# Designing a minibinder against fumonisin B1 esterase

The target is fumonisin B1 esterase, or possibly one domain of it: MNCQFVLIATFCLAGCSGPKEPERVLVQTQSGPVAGVVDQDIFAFKGIPYAAAPWTKNRDGKTFGPDCGDTPDCLTLNVWAPAGKTGAQVVVSDRGNASDIDKIAAGHLKRGHVFVSINTRSLSRHADEQAAINWISANIAEFGGDPHHMTDE

The starting design is a minibinder of 90 residues: QPSEPIKKTVKVRNLKTGEEKDLTVTVTTDPDGDVVISGDGLDPDSPYELTVDLILQNKDGTVYDRIIIIINRPANFTVRFSFDDVTVLN

Structure prediction before any mutation:
């Protein structure tokens, strides 16, 4: 929208601000706060570190973290949760940041599940998976998941 | 720079029962530019979803106009968040 600046406040009432971000949803984790994105009835949190030191400033969960090589900067996970649910079954996937992961997550969300996709290093996959599972067990309740009902995809 | 406290009415939803009500919260900005939302009157045994209609603008002009906050242990609660260089326009 092309706002005509400051001519008459009545014409610029709602549309003269800068670009608008999608709605955000804030969750406090044991590692620190994360700001996800709201898309209709879906909360999505991307690029959450599961093996990093805690943080105090809000981490932006809008975009995926890097794909894994063999360095630990890729040890992130993504969470999709149905809005307004608690105690949901948790489905954990090792698909990482696959190009169709948002579509896959949507399928699980239609069933009322929290979907988590983890990134692991190929040479450390088992250890990275265990670290991710430990993080999910400790934190997924904050996203509306039931840590006692976790299944593999 | 700290701002004067603002009272806002926000919609809260009890995530165990589905009940919704209005809650008055206090919104401030601390010296580091963080937005601080505090309140009381929620059932401490229930998780809540708060819908806060705030207008936040960062220095490049980007606007955030609705923030959802999930609070899992809500008795006397304080929630702190920031997006870099954000001003509360409210």
């Amino acid at each position: 929208m092309n706002c005509q600046f400051v001519l008459i406040a009545t014409f610029c009432l709602a549309g003269c601000s800068g670009p608008k971000e999608p709605e955000r949803v804030l969750v406090q984790t044991q590692s620190g706060p994360v700001a996800g994105v709201v898309d209709q009835d879906i909360f999505a949190f991307k690029g959450i570190p599961y093996a990093a030191a805690p943080w105090t400033k809000n981490r932006d969960g809008k975009t995926f973290g890097p794909d894994c090589g063999d360095t630990p900067d890729c040890l992130t996970l993504n969470v999709w949760a149905p809005a307004g649910k608690t105690g949901a079954q948790v489905v954990v996937s090792d698909r990482g940041n696959a190009s169709d992961i948002d579509k896959i997550a949507a399928g699980h969300l239609k069933r009322g599940h929290v979907f988590v996709s983890i990134n692991t290093r190929s040479l450390s996959r088992h250890a990275d998976e265990q670290a991710a599972i430990n993080w999910i067990s400790a934190n997924i309740a904050e996203f509306g998941g039931d840590p006692h009902h976790m299944t593999d995809e | 720079q700290p701002s004067e406290p603002i009272k806002k009415t926000v919609k809260v939803r009890n995530l165990k029962t589905g009940e919704e009500k209005d809650l008055t919260v206090t919104v401030t900005t601390d010296p580091d530019g963080d937005v601080v939302i505090s309140g009381d009157g929620l059932d401490p045994d229930s998780p809540y979803e708060l819908t806060v209609d705030l207008i936040l603008q960062n220095k490049d002009g980007t606007v955030y106009d609705r923030i959802i906050i999930i609070i899992n242990r809500p008795a006397n609660f304080t929630v702190r968040f920031s997006f870099d260089d954000v001003t509360v326009l409210n």

All structures and binding effects described here are computed predictions, and none has been measured.

The site centers on the target's R24–V27 strand. Binder strand 6 lies alongside it, with I68 and I70 making backbone hydrogen bonds and resting their side chains against target V25, V27 and F43. To one side, binder residues 62–66 follow the target's P19–E23 loop, and binder D65 forms a salt bridge with target K20. Target A35, the K57–D60 and A83–T86 loops, and E142 on a helix surround this center.

## 1. E49->I

In summary, E49->I is a neutral change in predicted binding. On binder strand 4, glutamate only grazes target F43, whereas isoleucine rests against the ring. A hydrophobic side chain suits that neighbor, but the closer contact brings no clear benefit, and E49 stays.

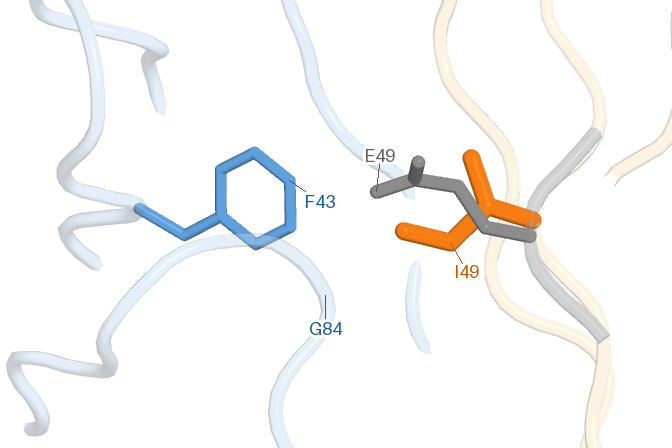
E49->I near target F43 and G84, with the old side chain in gray, the new one in orange and target residues in blue. Each close-up shows one of several predicted models, with close polar atoms joined by dashes; the discussion ignores those that don't recur across predictions.

## 2. E49->D

E49->D likely makes a far looser binder than the best design so far. Aspartate keeps the charge but is one carbon shorter, and the variant cannot be placed reliably on the target. With no contacts to read, we can only infer that side-chain length matters beside target F43. The edit is dropped.

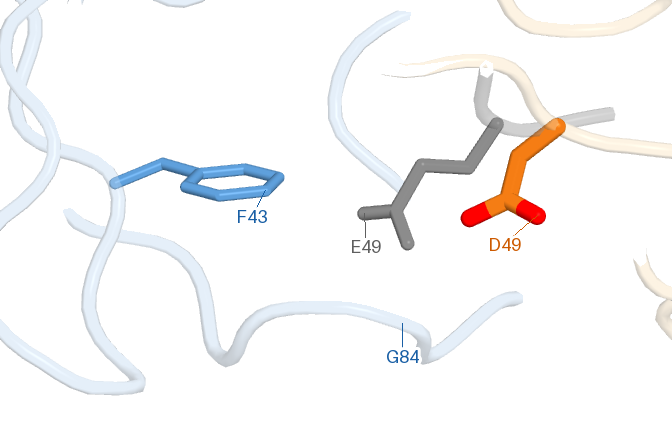
E49->D with target F43 and G84, the variant laid onto the earlier design's pose.

## 3. I70->L

The modelled grip of the I70->L variant tightens. This strand 6 residue keeps its backbone hydrogen bond with target L26 and its contacts with target V25 and V27, and now also reaches target F43. Leucine branches farther from the backbone, which may fit this hydrophobic patch better. Elsewhere, binder E49 gains a hydrogen bond to the backbone of target G84, while binder N72 loses one to target E142. This becomes the best design so far.

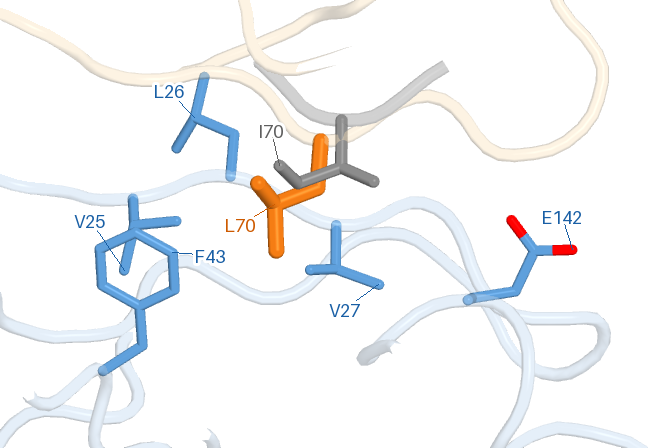
I70->L with target V25, L26, V27, F43 and E142.

## 4. L89->N

For L89->N, the predicted result is neutral. The position is in a loop at the binder's C-terminal end, and neither side chain makes lasting contact with the target, so the added polarity probably goes unfelt. L89 stays.

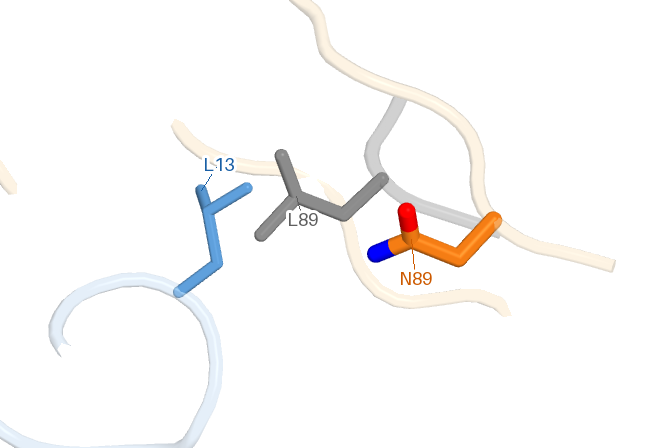
L89->N with target L13, the old binder laid onto the new pose.

## 5. L89->V

L89->V is expected to bind neither more tightly nor more loosely. The smaller valine also finds no consistent partner on the target, suggesting that this tail contributes little. The edit is not kept.

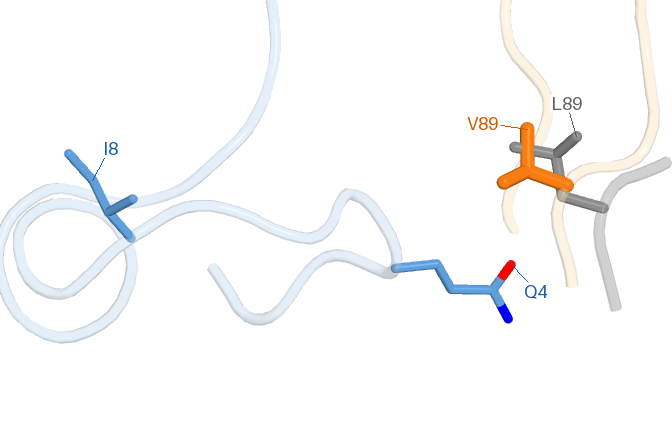
L89->V with target Q4 and I8.

## 6. I67->E

With I67->E, the predicted grip loosens sharply. Isoleucine on strand 6 lies against target L26, while the glutamate variant has no dependable bound arrangement. A likely reason is that a carboxylate makes a poor partner for leucine, since shielding a charge from water is costly. I67 is retained.

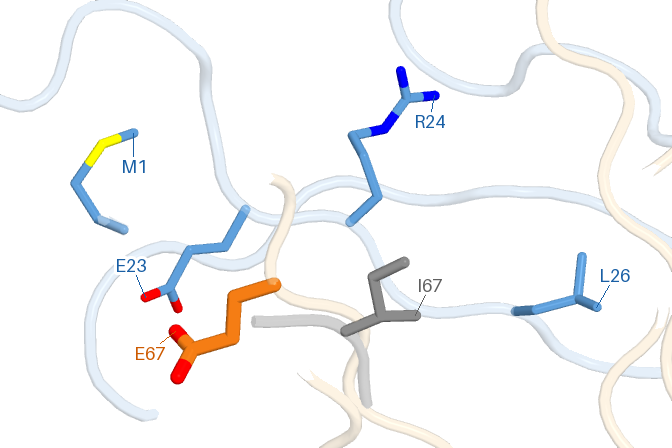
I67->E with target M1, E23, R24 and L26.

## 7. Y64->F

Y64->F amounts to a neutral change in the model. Both rings, on binder strand 5, lean against target E21 and R24. The tyrosine hydroxyl appears dispensable, but removing it gains nothing, so Y64 stays.

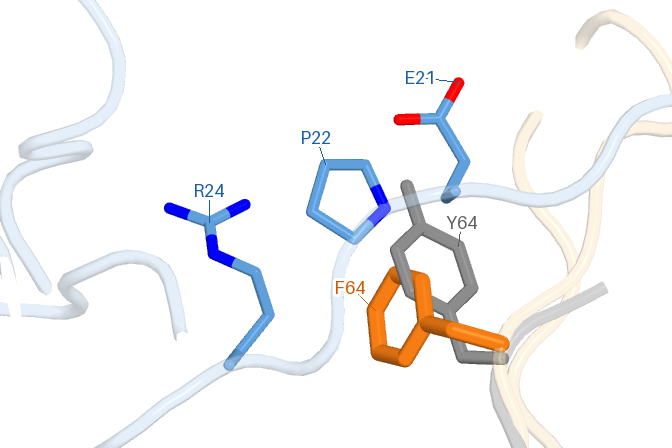
Y64->F with target E21, P22 and R24.

## 8. I55->V

I55->V likely leaves binding as tight as before. The edit trims a methyl group from a strand 4 residue that has no persistent target contact in either form. It is not carried forward.

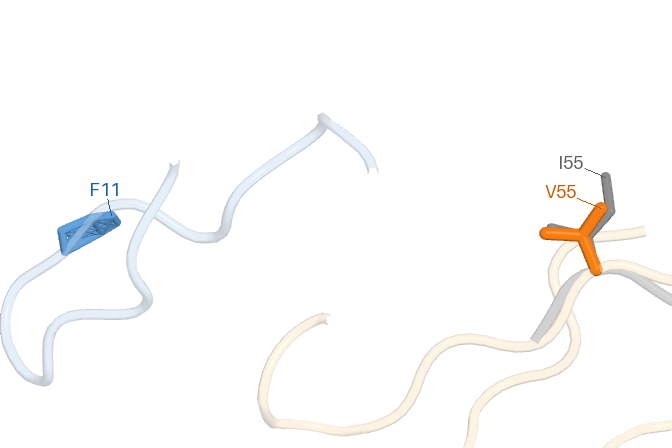
I55->V with target F11.

## 9. L70->T

The computed grip of the L70->T variant loosens greatly. Threonine preserves the backbone hydrogen bond with target L26 but gives up the side-chain contacts with target V25, V27 and F43. Binder N72 recovers its hydrogen bond to target E142, which does not compensate. Strand pairing alone seems insufficient: the patch apparently needs a larger, nonpolar side chain. L70 remains.

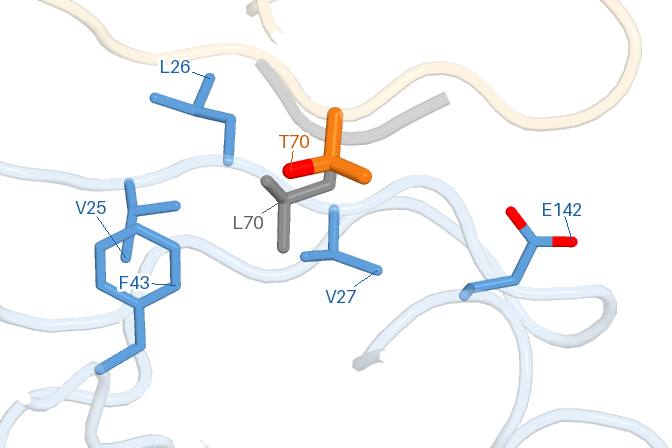
L70->T with target V25, L26, V27, F43 and E142.

## 10. N72->H

The prediction for N72->H comes out neutral. Asparagine, on strand 6, sits against target A141 and E142. Histidine still touches E142 and forms a hydrogen bond to the backbone of A141. Such a bond may do little more than replace one with water. N72 stays.

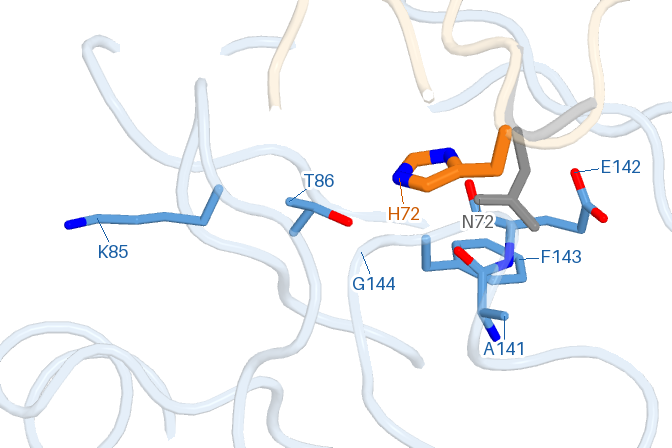
N72->H with target K85, T86 and A141–G144.

## 11. E49->S

E49->S probably makes the binder looser than the best design so far. Since I70->L, glutamate has been hydrogen-bonded to the backbone of target G84. Serine loses that bond and only brushes target F11 and T86, with the binder docked differently. Both short replacements, serine and aspartate, fare poorly, while the bulkier isoleucine is tolerated in the starting design, so reach may matter more than charge. E49 is retained.

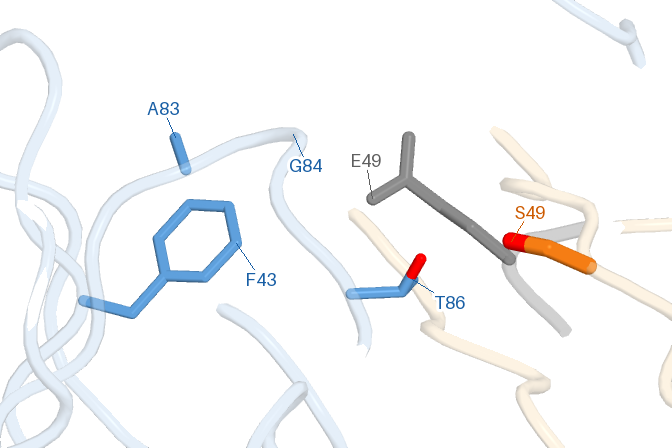
E49->S with target F43, A83, G84 and T86.

## 12. P74->K

P74->K tightens the predicted grip. Proline, in the loop after strand 6, has no regular target contact, and lysine just skims target Q28. Binder V79 now meets target L26, although binder D65 comes close to the like-charged target E23. These contacts do not clearly explain the gain; replacing a rigid proline may let the loop settle better. This is now the best design so far, carrying I70->L/P74->K.

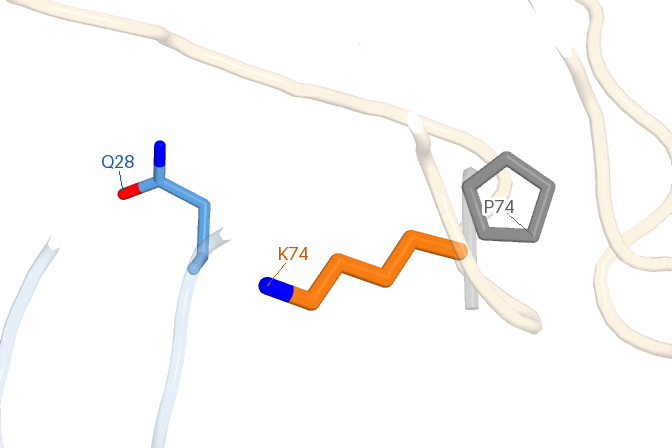
P74->K with target Q28.

## 13. I67->F

Overall, I67->F is predicted to be neutral. Phenylalanine keeps the contact with target L26 and adds target R24, but the binder shifts. Binder Y64 leaves target R24, binder V79 leaves target L26, and binder D65 moves away from target E23. Gains and losses may cancel. Set beside I67->E, this suggests that nonpolar character matters more here than exact shape. I67 stays.

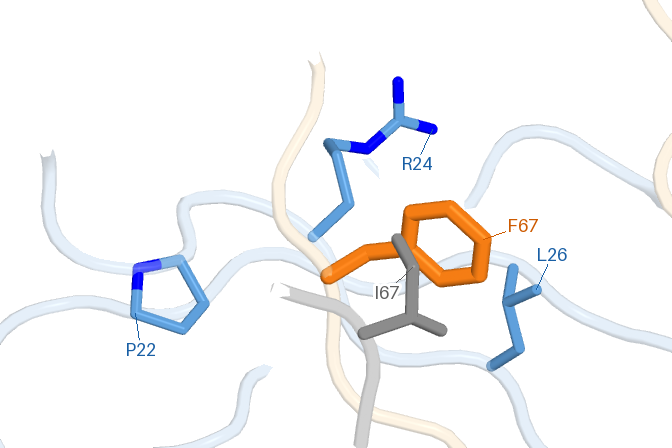
I67->F with target P22, R24 and L26.

## 14. R80->T

R80->T is expected to give neither a tighter nor a looser binder. On strand 7, arginine makes only glancing contact with target N58, and threonine does the same with target L26 and N58. The long, charged side chain seems to add little, but the edit offers no advantage and is set aside.

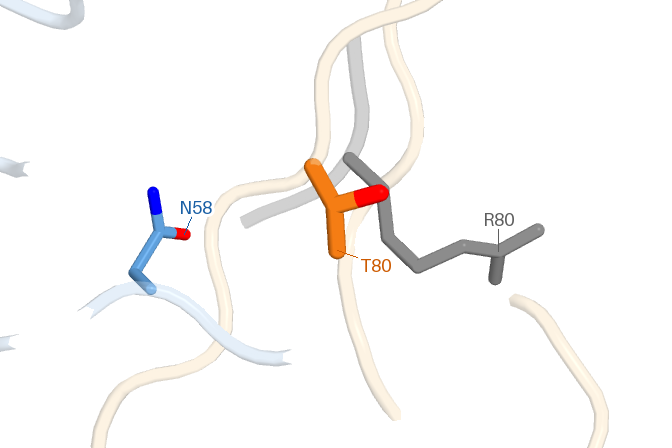
R80->T with target N58.

## 15. K16->Q

The modelled grip of the K16->Q variant holds level. Both side chains at this binder loop position touch target T86 only lightly, so the positive charge seems unimportant. K16 stays.

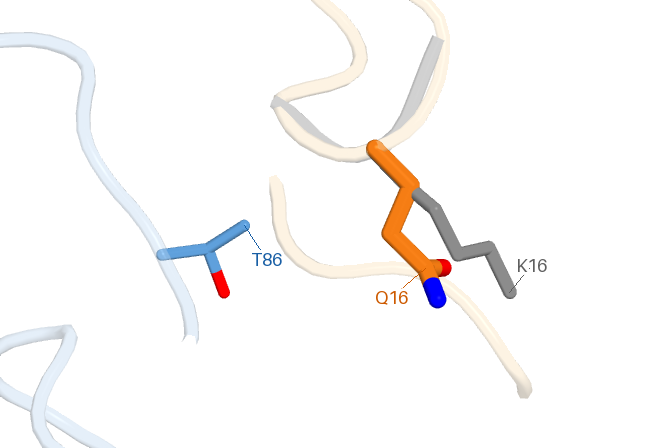
K16->Q with target T86.

## 16. Y64->R

In sum, Y64->R is a neutral change in computed binding. Arginine loses the ring's contacts with target E21 and R24 and finds no stable substitute. Binder T62 also loses touch with target E21, binder V63 loses its backbone hydrogen bond to that residue, and the salt bridge from binder D65 to target K20 disappears. That so much can go without a clear penalty suggests this flank is secondary. Y64 is kept.

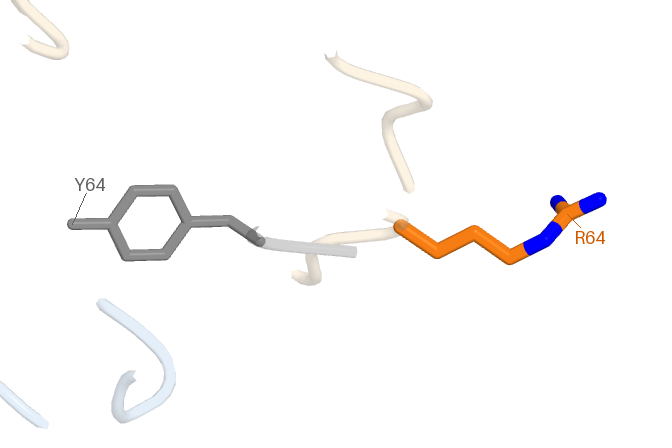
Y64->R, with the old binder laid onto the new pose and no target residue close enough to be drawn.

## 17. F81->T

F81->T likely neither strengthens nor weakens binding. Threonine on strand 7 still contacts target L26, as phenylalanine does, so a large ring seems unnecessary. Binder D65 again loses its salt bridge with target K20 at no evident cost. F81 stays.

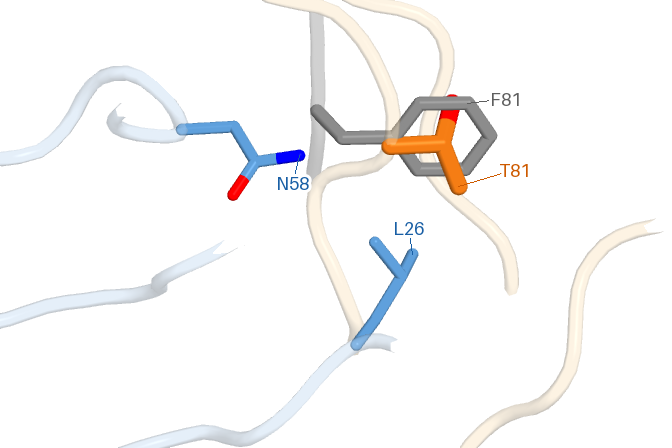
F81->T with target L26 and N58.

## 18. F83->L

The predicted grip of the F83->L variant tightens. In the loop after strand 7, leucine keeps phenylalanine's contacts with target R24 and A35 and adds target N58 and D60. Binder R80 gains a backbone hydrogen bond to target N58 and binder S82 comes against target K57, while binder F81 parts from target L26. The smaller, more flexible side chain may let this stretch nestle closer to the target's K57–D60 loop. The edit is kept.

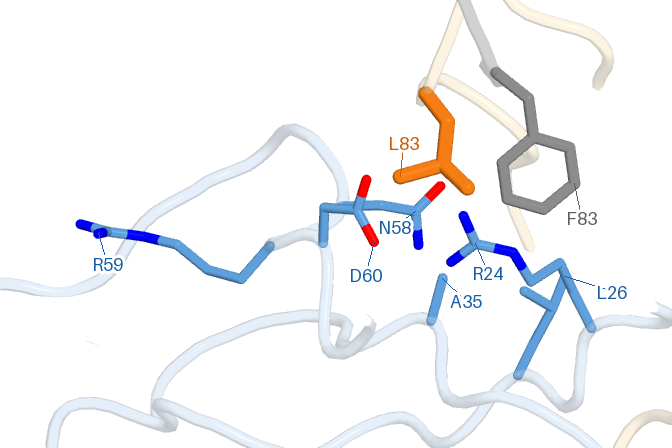
F83->L with target R24, L26, A35, N58, R59 and D60.

## The final design

The best design overall carries I70->L/P74->K/F83->L: QPSEPIKKTVKVRNLKTGEEKDLTVTVTTDPDGDVVISGDGLDPDSPYELTVDLILQNKDGTVYDRIIILINRKANFTVRFSLDDVTVLN

It is predicted to bind far better than the starting design, and its interface is modelled with confidence. Binder K74 now forms a salt bridge with target E142, the partner of binder R73 at the start. This bridge is not seen when the lysine first appears, so it cannot be assumed to explain that step.

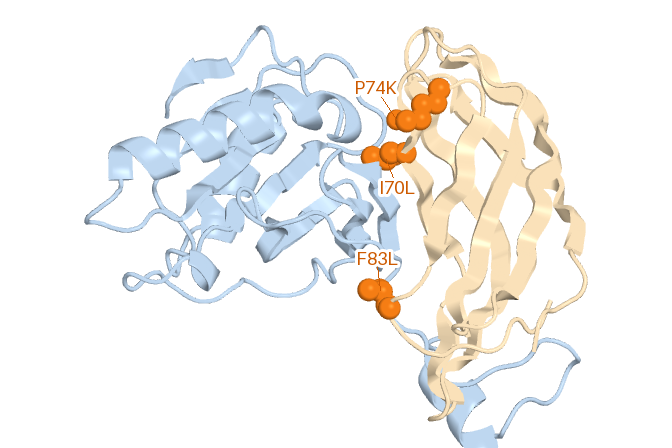
The whole final complex, with the target in pale blue, the binder in pale orange and the side chains that differ from the start as orange spheres.

## What this target wants from a binder

The predictions favor a binder strand that pairs with target R24 and L26 through its backbone, here at positions 68 and 70, and carries hydrophobic side chains. At binder position 70, leucine does best of those tried, spanning target V25, V27 and F43. Binder position 67 calls for a nonpolar partner for target L26, either isoleucine or phenylalanine.

Around this center, the predictions favor leucine over phenylalanine at binder position 83, among target R24, A35, N58 and D60, and lysine over proline at binder position 74. Binder position 49 appears to need enough length to reach target F43 or G84, and glutamate serves in the final design.

The choices to avoid, by these predictions, are a small polar residue at binder position 70, a negative charge at 67, and a short aspartate or serine at 49. Binder positions 16, 55, 64, 72, 80, 81 and 89 tolerate the edits tried but gain nothing clear from them, even where a new hydrogen bond forms.